Researcher: The target is an ester cyclase from Pseudonocardia, possibly just one domain of it, and the binder is a 76-residue minibinder.

Target sequence: MAGEPRAYRPDRLLVRTGGGQVDGKAMARARMDTWNSRDRDGYAALYTDDSQVSAPGFTGKGRQGALDLLSVYVTAFPDFRIVPRTVMGDASAGVEECVFEGTHTGPLRSADGPEAAPTGRQVSIGFAGIHSVRSGKILSSRYYFDQLDLLTQLGVLPT

Starting binder: MRGYSEEELRELKRKSVATIYEASKLLLRALQEIVRRNYPNASPEEREEYERELERLRRDYEAAREAYEEFMREER

Structure prediction before any mutation:
């Protein structure tokens, strides 16, 4: 009773243990918040060793695959922030639509093309994330964004 | 800095329209399933949000599908 926090906790998603079901909306919020806070341990804990993670130019498996995806973007855009637009979900699914903002000050690696050397450019890229969840864990995360838009904003395409 | 050929640029444009179409389709389907499972027990506020988001995602899907189909017609 004493020390109970206020009802709203914006610095942490309301992911609870102790007999409650954590739904996919809460899992998607936790995914966003752990990226924005660079909480690697909290982010990895959302996944299992068999989870599947994919994005344009990336595939990975398990907690390490999830961490590898984060590493790609924190390396390329160390100042990134994720701005949520829509978050929805239920017991089996989480859906997010967000904007990724950052400054391209490190190398950006991709399986789909050449590595982009730092450009110094700022980007603002819409993306979608679709999560399959079960028993308080993300079983799969699939991300979608427009790679042409990203490369255009980076200024690495011919005019 | 590495350059892109005209063929690589055309492939990036194809990936752009294809990704937007695929994303819009998957988002709509995911929300449709969430709504199907939860609408009967949802609050009036949640039902309004579901209905608003479904309408928006349907429009996005239709626009993305049309853009994709137009790109594919132009490629022959």
């Amino acid at each position: 009773m004493a020390g109970e926090p206020r009802a709203y906790r914006p610095d942490r998603l309301l992911v609870r243990t102790g007999g409650g079901q954590v739904d996919g909306k809460a899992m998607a919020r936790a995914r966003m918040d752990t990226w924005n806070s660079r909480d690697r341990d909290g982010y990895a804990a959302l996944y299992t060793d068999d989870s599947q993670v994919s994005a344009p130019g990336f595939t990975g498996k398990g907690r390490q695959g999830a961490l590898d995806l984060l590493s790609v973007y924190v390396t390329a855009f160390p100042d990134f922030r994720i701005v949520p637009r829509t978050v929805m979900g239920d017991a089996s699914a989480g859906v997010e639509e967000c904007v990724f903002e950052g400054t391209h000050t490190g190398p950006l690696r991709s399986a789909d093309g050449p590595e982009a050397a730092p450009t110094g450019r700022q980007v603002s890229i819409g993306f979608a994330g679709i999560h399959s969840v079960r028993s308080g864990k993300i079983l799969s995360s699939r991300y979608y964004f427009d790679q042409l838009d990203l490369l255009t904003q980076l200024g690495v395409l011919p005019t | 800095m590495r350059g892109y050929s005209e063929e690589e640029l055309r492939e990036l444009k194809r990936k752009s329209v294809a990704t937007i179409y695929e994303a819009s389709k998957l988002l709509l389907r995911a929300l449709q399933e969430i709504v199907r499972r939860n609408y009967p027990n949802a609050s009036p506020e949640e039902r309004e949000e579901y209905e608003r988001e479904l309408e928006r995602l349907r429009r996005d899907y239709e626009a993305a599908r049309e853009a994709y189909e137009e790109f594919m017609r132009e490629e022959r």

What is the site like?

Modeller: It centres on strands carrying the target's M88, V95, I130 and Y144, with acidic D90, E97 and D146 and helical L148 and L151 nearby. The binder's first helix lies along it, and its second sits by the target's M88 and E97. These structures and binding effects may be plausible, but all are computed, not measured.

Researcher: In the model, does swapping the binder's R2→L and E22→D tighten or loosen the complex?

Modeller: Neither; predicted binding is about the same. L2 settles against the target's P114, A116 and V156, adding a backbone hydrogen bond to V156. But D22 gives up a faint touch on target Y144, and the second helix loses some packing on target M88. The start remains the working design.

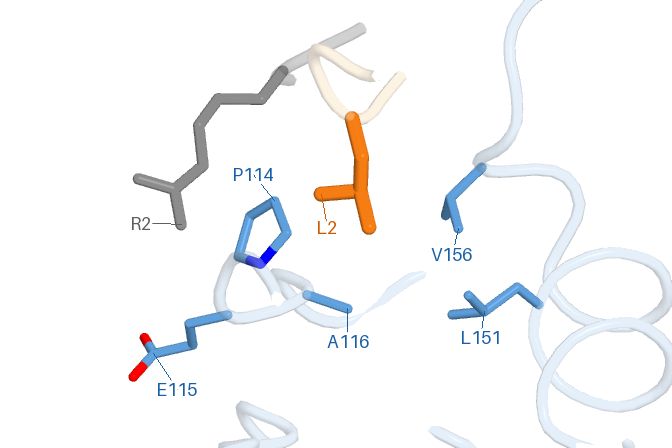
R2→L near the target's P114, A116 and V156, with the old side chain gray, the new one orange and target residues blue. Dashes in these pictures mark polar contacts in a single prediction; only those that persist from model to model count as bonds in the text.

Researcher: R2→F with A23→L: gain, loss or wash?

Modeller: A large predicted loss. F2 rests on the target's V156, and L23 reaches target A128 as well as Y144, but packing on target I130 and M88 falls away elsewhere. Leucine may be too bulky where alanine sat.

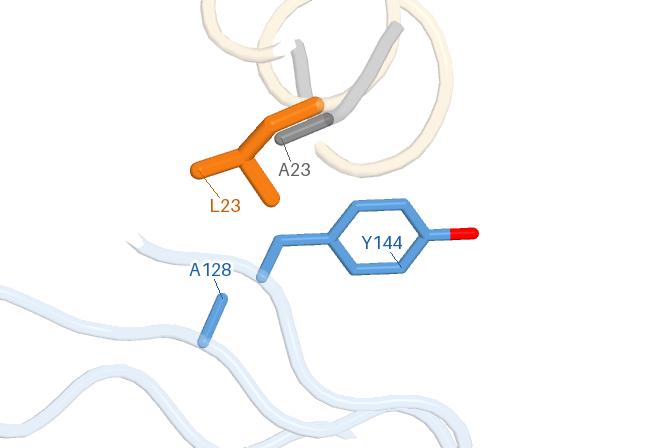
A23→L beside the target's A128 and Y144.

Researcher: Does Y4→W with S16→L show enhanced affinity over the working design?

Modeller: No, predicted affinity is greatly diminished, and no reliable pose emerges. Y4 lay against the target's P114, L151 and L157, while S16 hydrogen-bonded to target D146 beside L148. Leucine cannot make that bond, though either swap could be responsible.

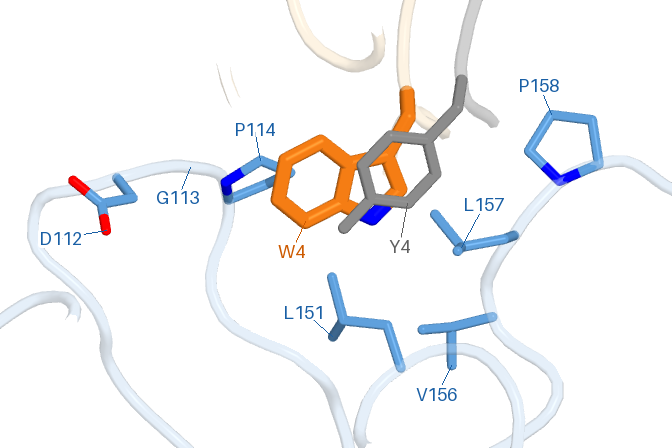
Y4→W near the target's P114, L151 and L157.

Researcher: Do R2→Y, L12→F, Y50→F and E53→A make a better or worse binder?

Modeller: A far worse one, by prediction. F12 keeps the target's L151 but trades L157 for Q147, and A53 only grazes target M88. Y2 and F50 change little. Binder T19 also leaves target Y144, and no single cause stands out.

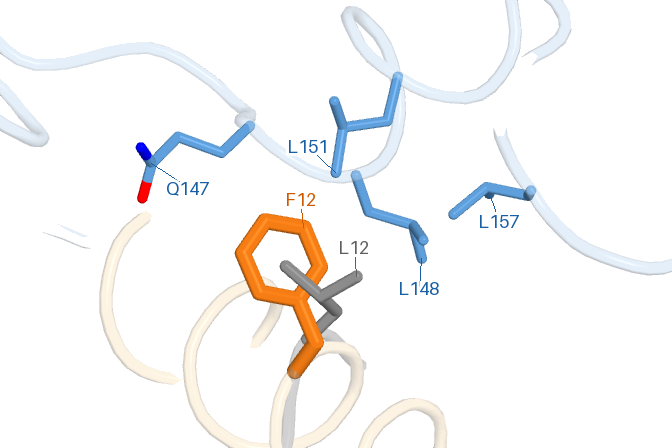
L12→F among the target's Q147, L151 and L157.

Researcher: Do S16→F and N38→K tighten or loosen the complex?

Modeller: They loosen the modelled complex sharply, leaving its placement uncertain. S16 and N38 hydrogen-bonded to the target's D146 and D90 respectively, so the swaps may unfasten both ends of the helix.

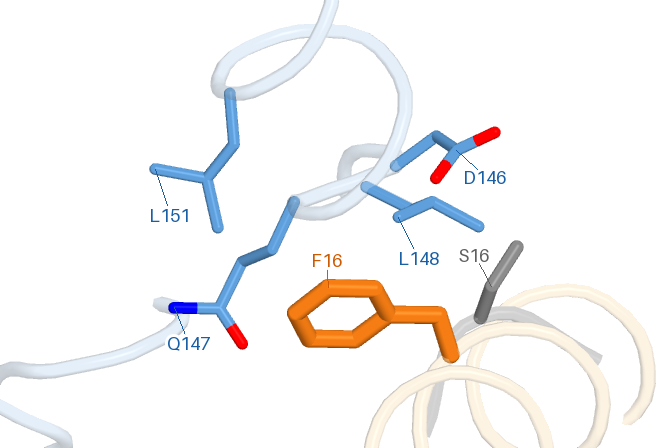
S16→F by the target's D146 and L148.

Researcher: Is S16→I with E22→F a gain, a loss or a wash?

Modeller: A heavy computed loss, again without a dependable pose. E22 only brushed the target's Y144. The recurring change is a larger hydrophobic residue at 16, suggesting that the spot beside target D146 suits serine's small hydroxyl.

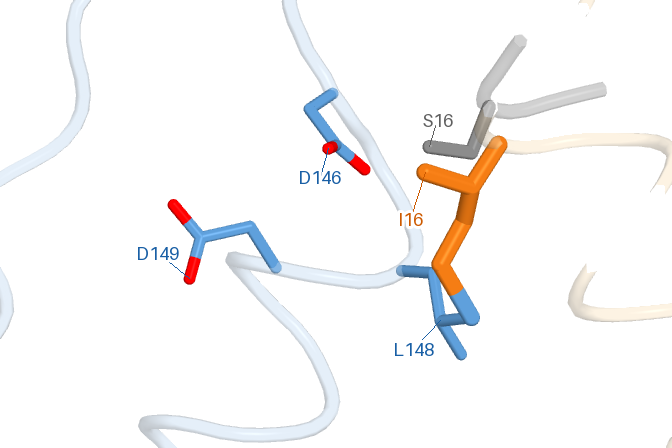
S16→I by the target's D146 and L148.

Researcher: Is affinity enhanced with L26→V and R56→F?

Modeller: No, it is predicted to fall. V26 meets the target's I130, where leucine met Y144. F56 finds no lasting partner and forfeits the salt bridge to target E97, a plausible cost even though repulsion from target R85 goes too.

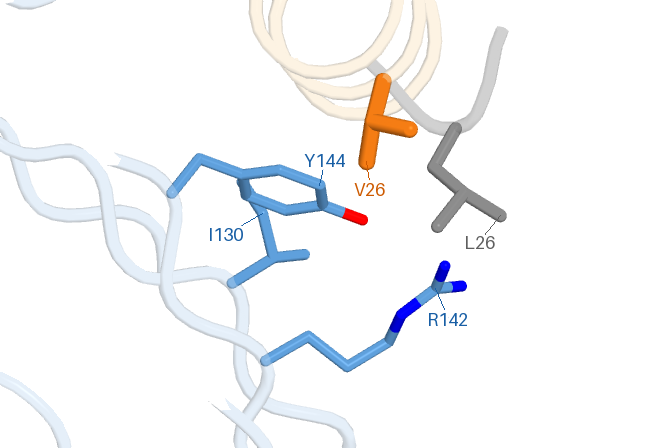
L26→V near the target's I130 and Y144.

Researcher: Better or worse binder with E22→A and L27→A?

Modeller: Much worse in the prediction. A22 loses a marginal contact. L27 filled the space against the target's E97, A128 and I130, whereas alanine scarcely reaches I130, probably leaving a hollow mid-interface.

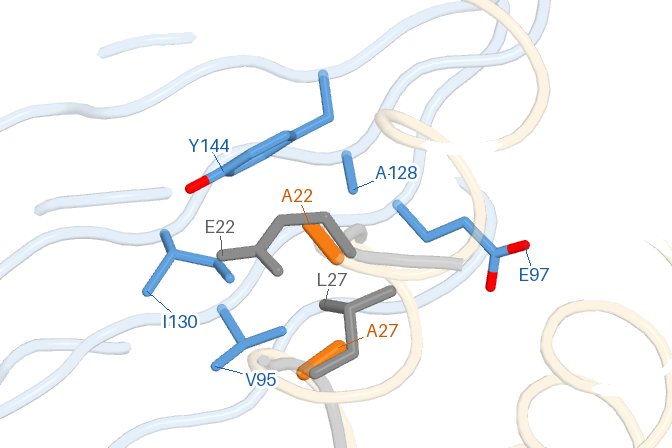
L27→A and E22→A facing the target's E97, A128, I130 and Y144.

Researcher: Tighter or looser with R2→L, Y4→L, T19→V and R36→A?

Modeller: Neither; the modelled complex holds about as well. L2 takes over the target's P114 and L151 from position 4 and bonds to the backbone of target V156, perhaps compensating for the smaller L4. V19 keeps threonine's contact with target Y144, and position 36 stays uninvolved. The start still stands.

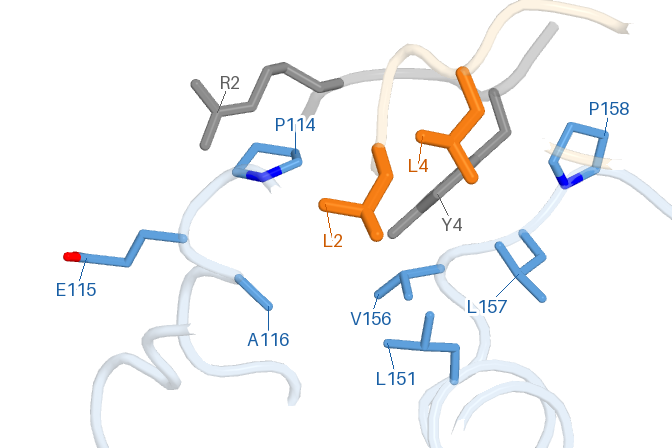
R2→L and Y4→L near the target's P114, L151, V156 and L157.

Researcher: R29→E plus I34→M: gain, loss or wash?

Modeller: A predicted gain, and this becomes the working design. Position 29 has no stable target contact either way. I34 touched the target's G89, D90 and A93; M34 leaves D90 and adds M88 and V95. Its longer, flexible chain seems to suit that hydrophobic patch, though neither swap appears alone.

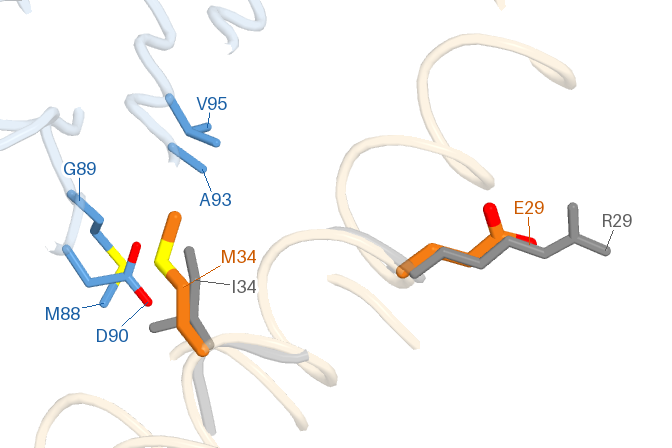
I34→M and R29→E, with the target's M88, G89, A93 and V95.

Researcher: Do S16→L, I20→A, L26→F and E46→R enhance affinity over that?

Modeller: No, computed affinity drops steeply and the pose is unresolved. S16 and I20 both met the target's D146, L26 met target Y144, and E46 had no partner. Losing serine fits the earlier pattern, but the other swaps may contribute.

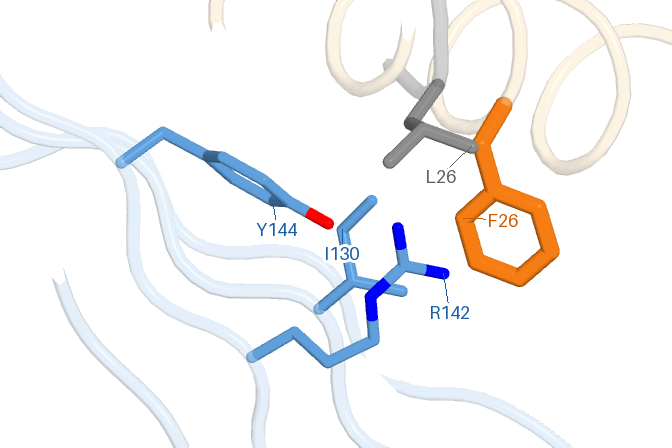
L26→F near the target's I130 and Y144.

Researcher: Do E22→Y and L27→I give a better or worse binder?

Modeller: A far worse one, as modelled. Y22 lies against the target's Y144, as E22 does in the working design. I27 keeps target A128 and I130 but loses E97, a modest change for so large a drop.

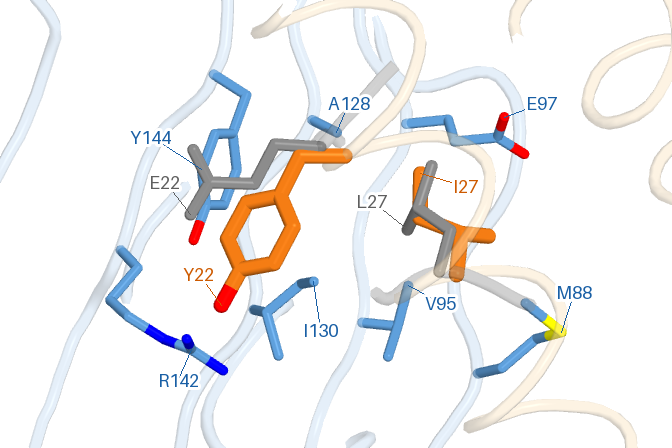
L27→I and E22→Y by the target's A128, I130 and Y144.

Researcher: And does E22→A with L27→I tighten or loosen things?

Modeller: It loosens the predicted complex, though less severely. A22 leaves the target's Y144, while I27 keeps leucine's partners and adds target V95. Only position 22 differs from the previous design, so tyrosine appears costlier than alanine there. Isoleucine's branching near the backbone may also fit less well.

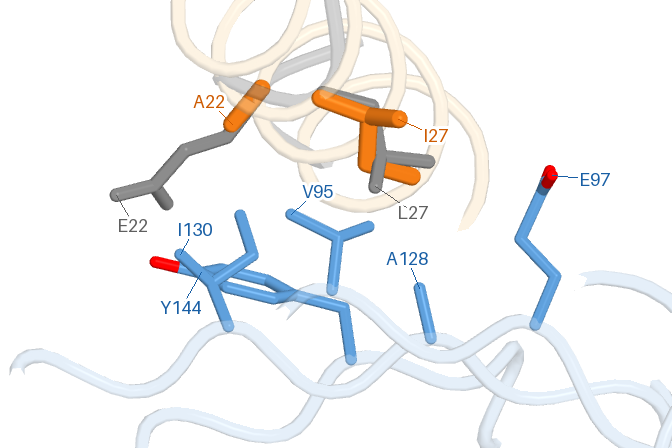
L27→I and E22→A by the target's V95, E97, I130 and Y144.

Researcher: Gain, loss or wash for E46→L with E53→Q?

Modeller: A computed gain, and both swaps join the working design. Position 46 stays off the target. E53 leaned on the target's M88 but put negative charge near target E97. Glutamine keeps the shape and packing without that repulsion, which is the likeliest explanation.

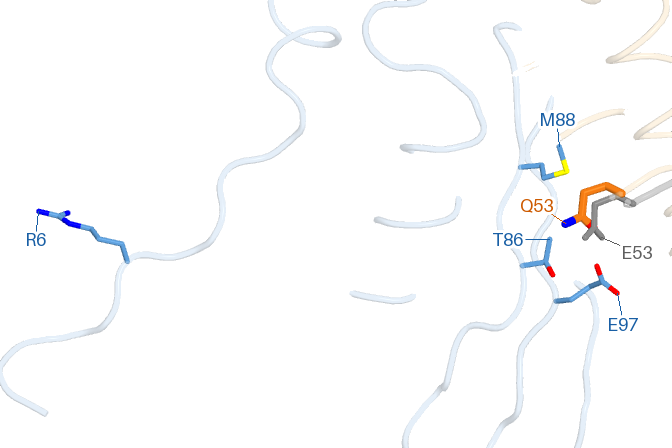
E53→Q near the target's M88 and E97.

Researcher: Do K13→Q, E22→D, N38→E and E49→Q enhance affinity?

Modeller: No, predicted affinity is diminished. Q13 nearly lets go of the target's L148, and E38 loses the hydrogen bond to target D90, which probably repels it. D22 keeps target Y144, and position 49 stays unpaired. The binder also shifts, pulling M34 off target G89 and A93.

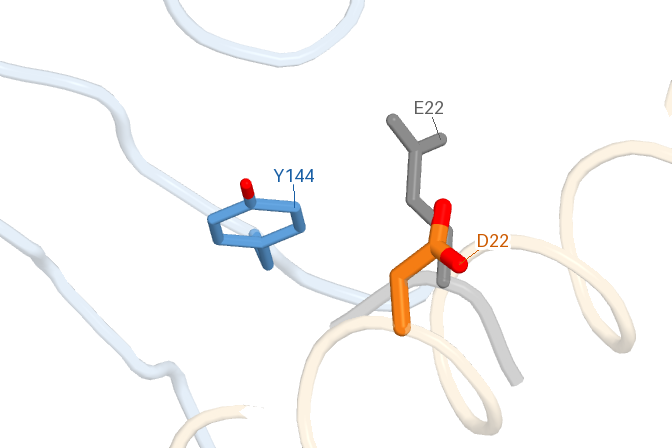
E22→D beside the target's Y144.

Researcher: Better or worse with E22→S and R37→H?

Modeller: Considerably worse, in the model. S22 loses the target's Y144, and H37 hardly reaches target D90. Shorter and mostly uncharged, histidine seems a poor substitute for arginine in that salt bridge.

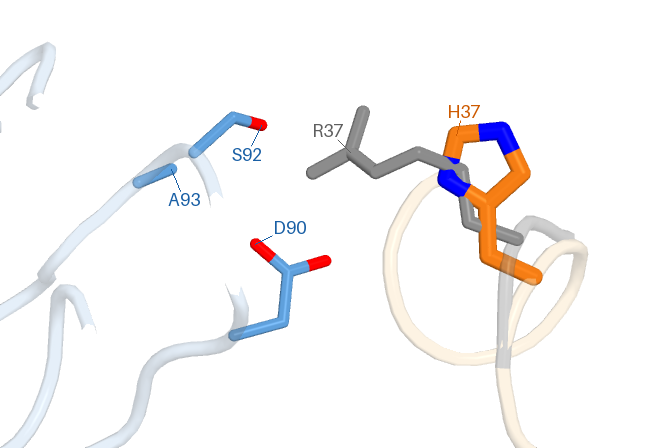
R37→H near the target's D90.

Researcher: Do K13→L, A23→G, Y50→E and Q53→M tighten or loosen the complex?

Modeller: They loosen it greatly, by prediction. L13 keeps the target's L148 and position 50 has no steady partner, but G23 retains little contact with target Y144, and M53 leaves target M88, just skimming T86. Binder N38 also loses its bond to target D90. These losses may add up.

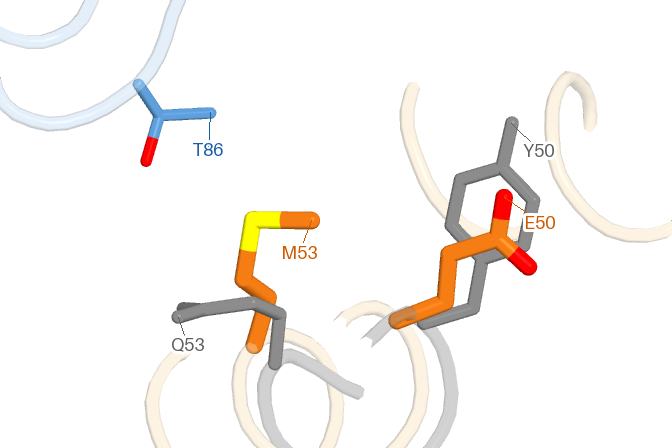
Q53→M and Y50→E with the target's T86, the old binder laid onto the new pose.

Researcher: I20→H, E22→D, L26→G and Q32→E: gain, loss or wash?

Modeller: A predicted gain, giving a new working design. I20 only brushed the target's D146, whereas H20 nestles against it and forms a hydrogen bond, plausibly the main benefit. D22 keeps target Y144, and position 32 stays uninvolved. G26 gives up target Y144 and most contact with I130, a loss this combination tolerates.

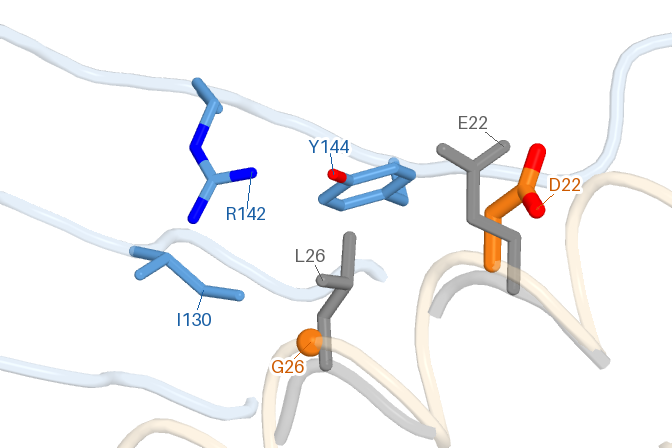
L26→G and E22→D near the target's I130 and Y144.

Researcher: Which design is best overall?

Modeller: That last one, carrying I20→H, E22→D, L26→G, R29→E, Q32→E, I34→M, E46→L and E53→Q. It is predicted to bind far better than the start, with a confidently modelled interface.

Final binder: MRGYSEEELRELKRKSVATHYDASKGLLEALEEMVRRNYPNASPELREEYERQLERLRRDYEAAREAYEEFMREER

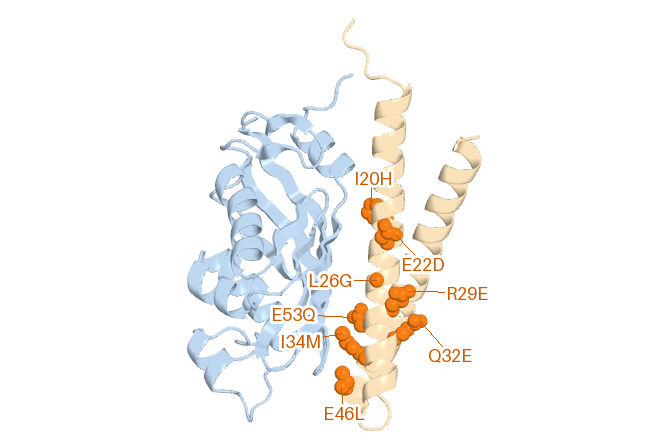
The whole final complex, target pale blue and binder pale orange, with side chains changed from the start as orange spheres.

Researcher: So what does this target want from a binder?

Modeller: The predictions favor a hydrophobic middle between polar anchors. Binder L27 fits against the target's V95, A128 and I130, M34 against target M88 and V95, and small A23 against target Y144. The target's acids suit hydrogen-bond donors or positive charge: binder S16 and H20 for D146, R37 and N38 for D90, and R56 for E97, with neutral Q53 nearby.

Since the swaps come in groups, individual roles remain inferences. Still, the predictions favor avoiding bulky hydrophobic residues at binder position 16, aromatics at 22, replacements for A23 or L27, and negative charge facing the target's D90 or E97.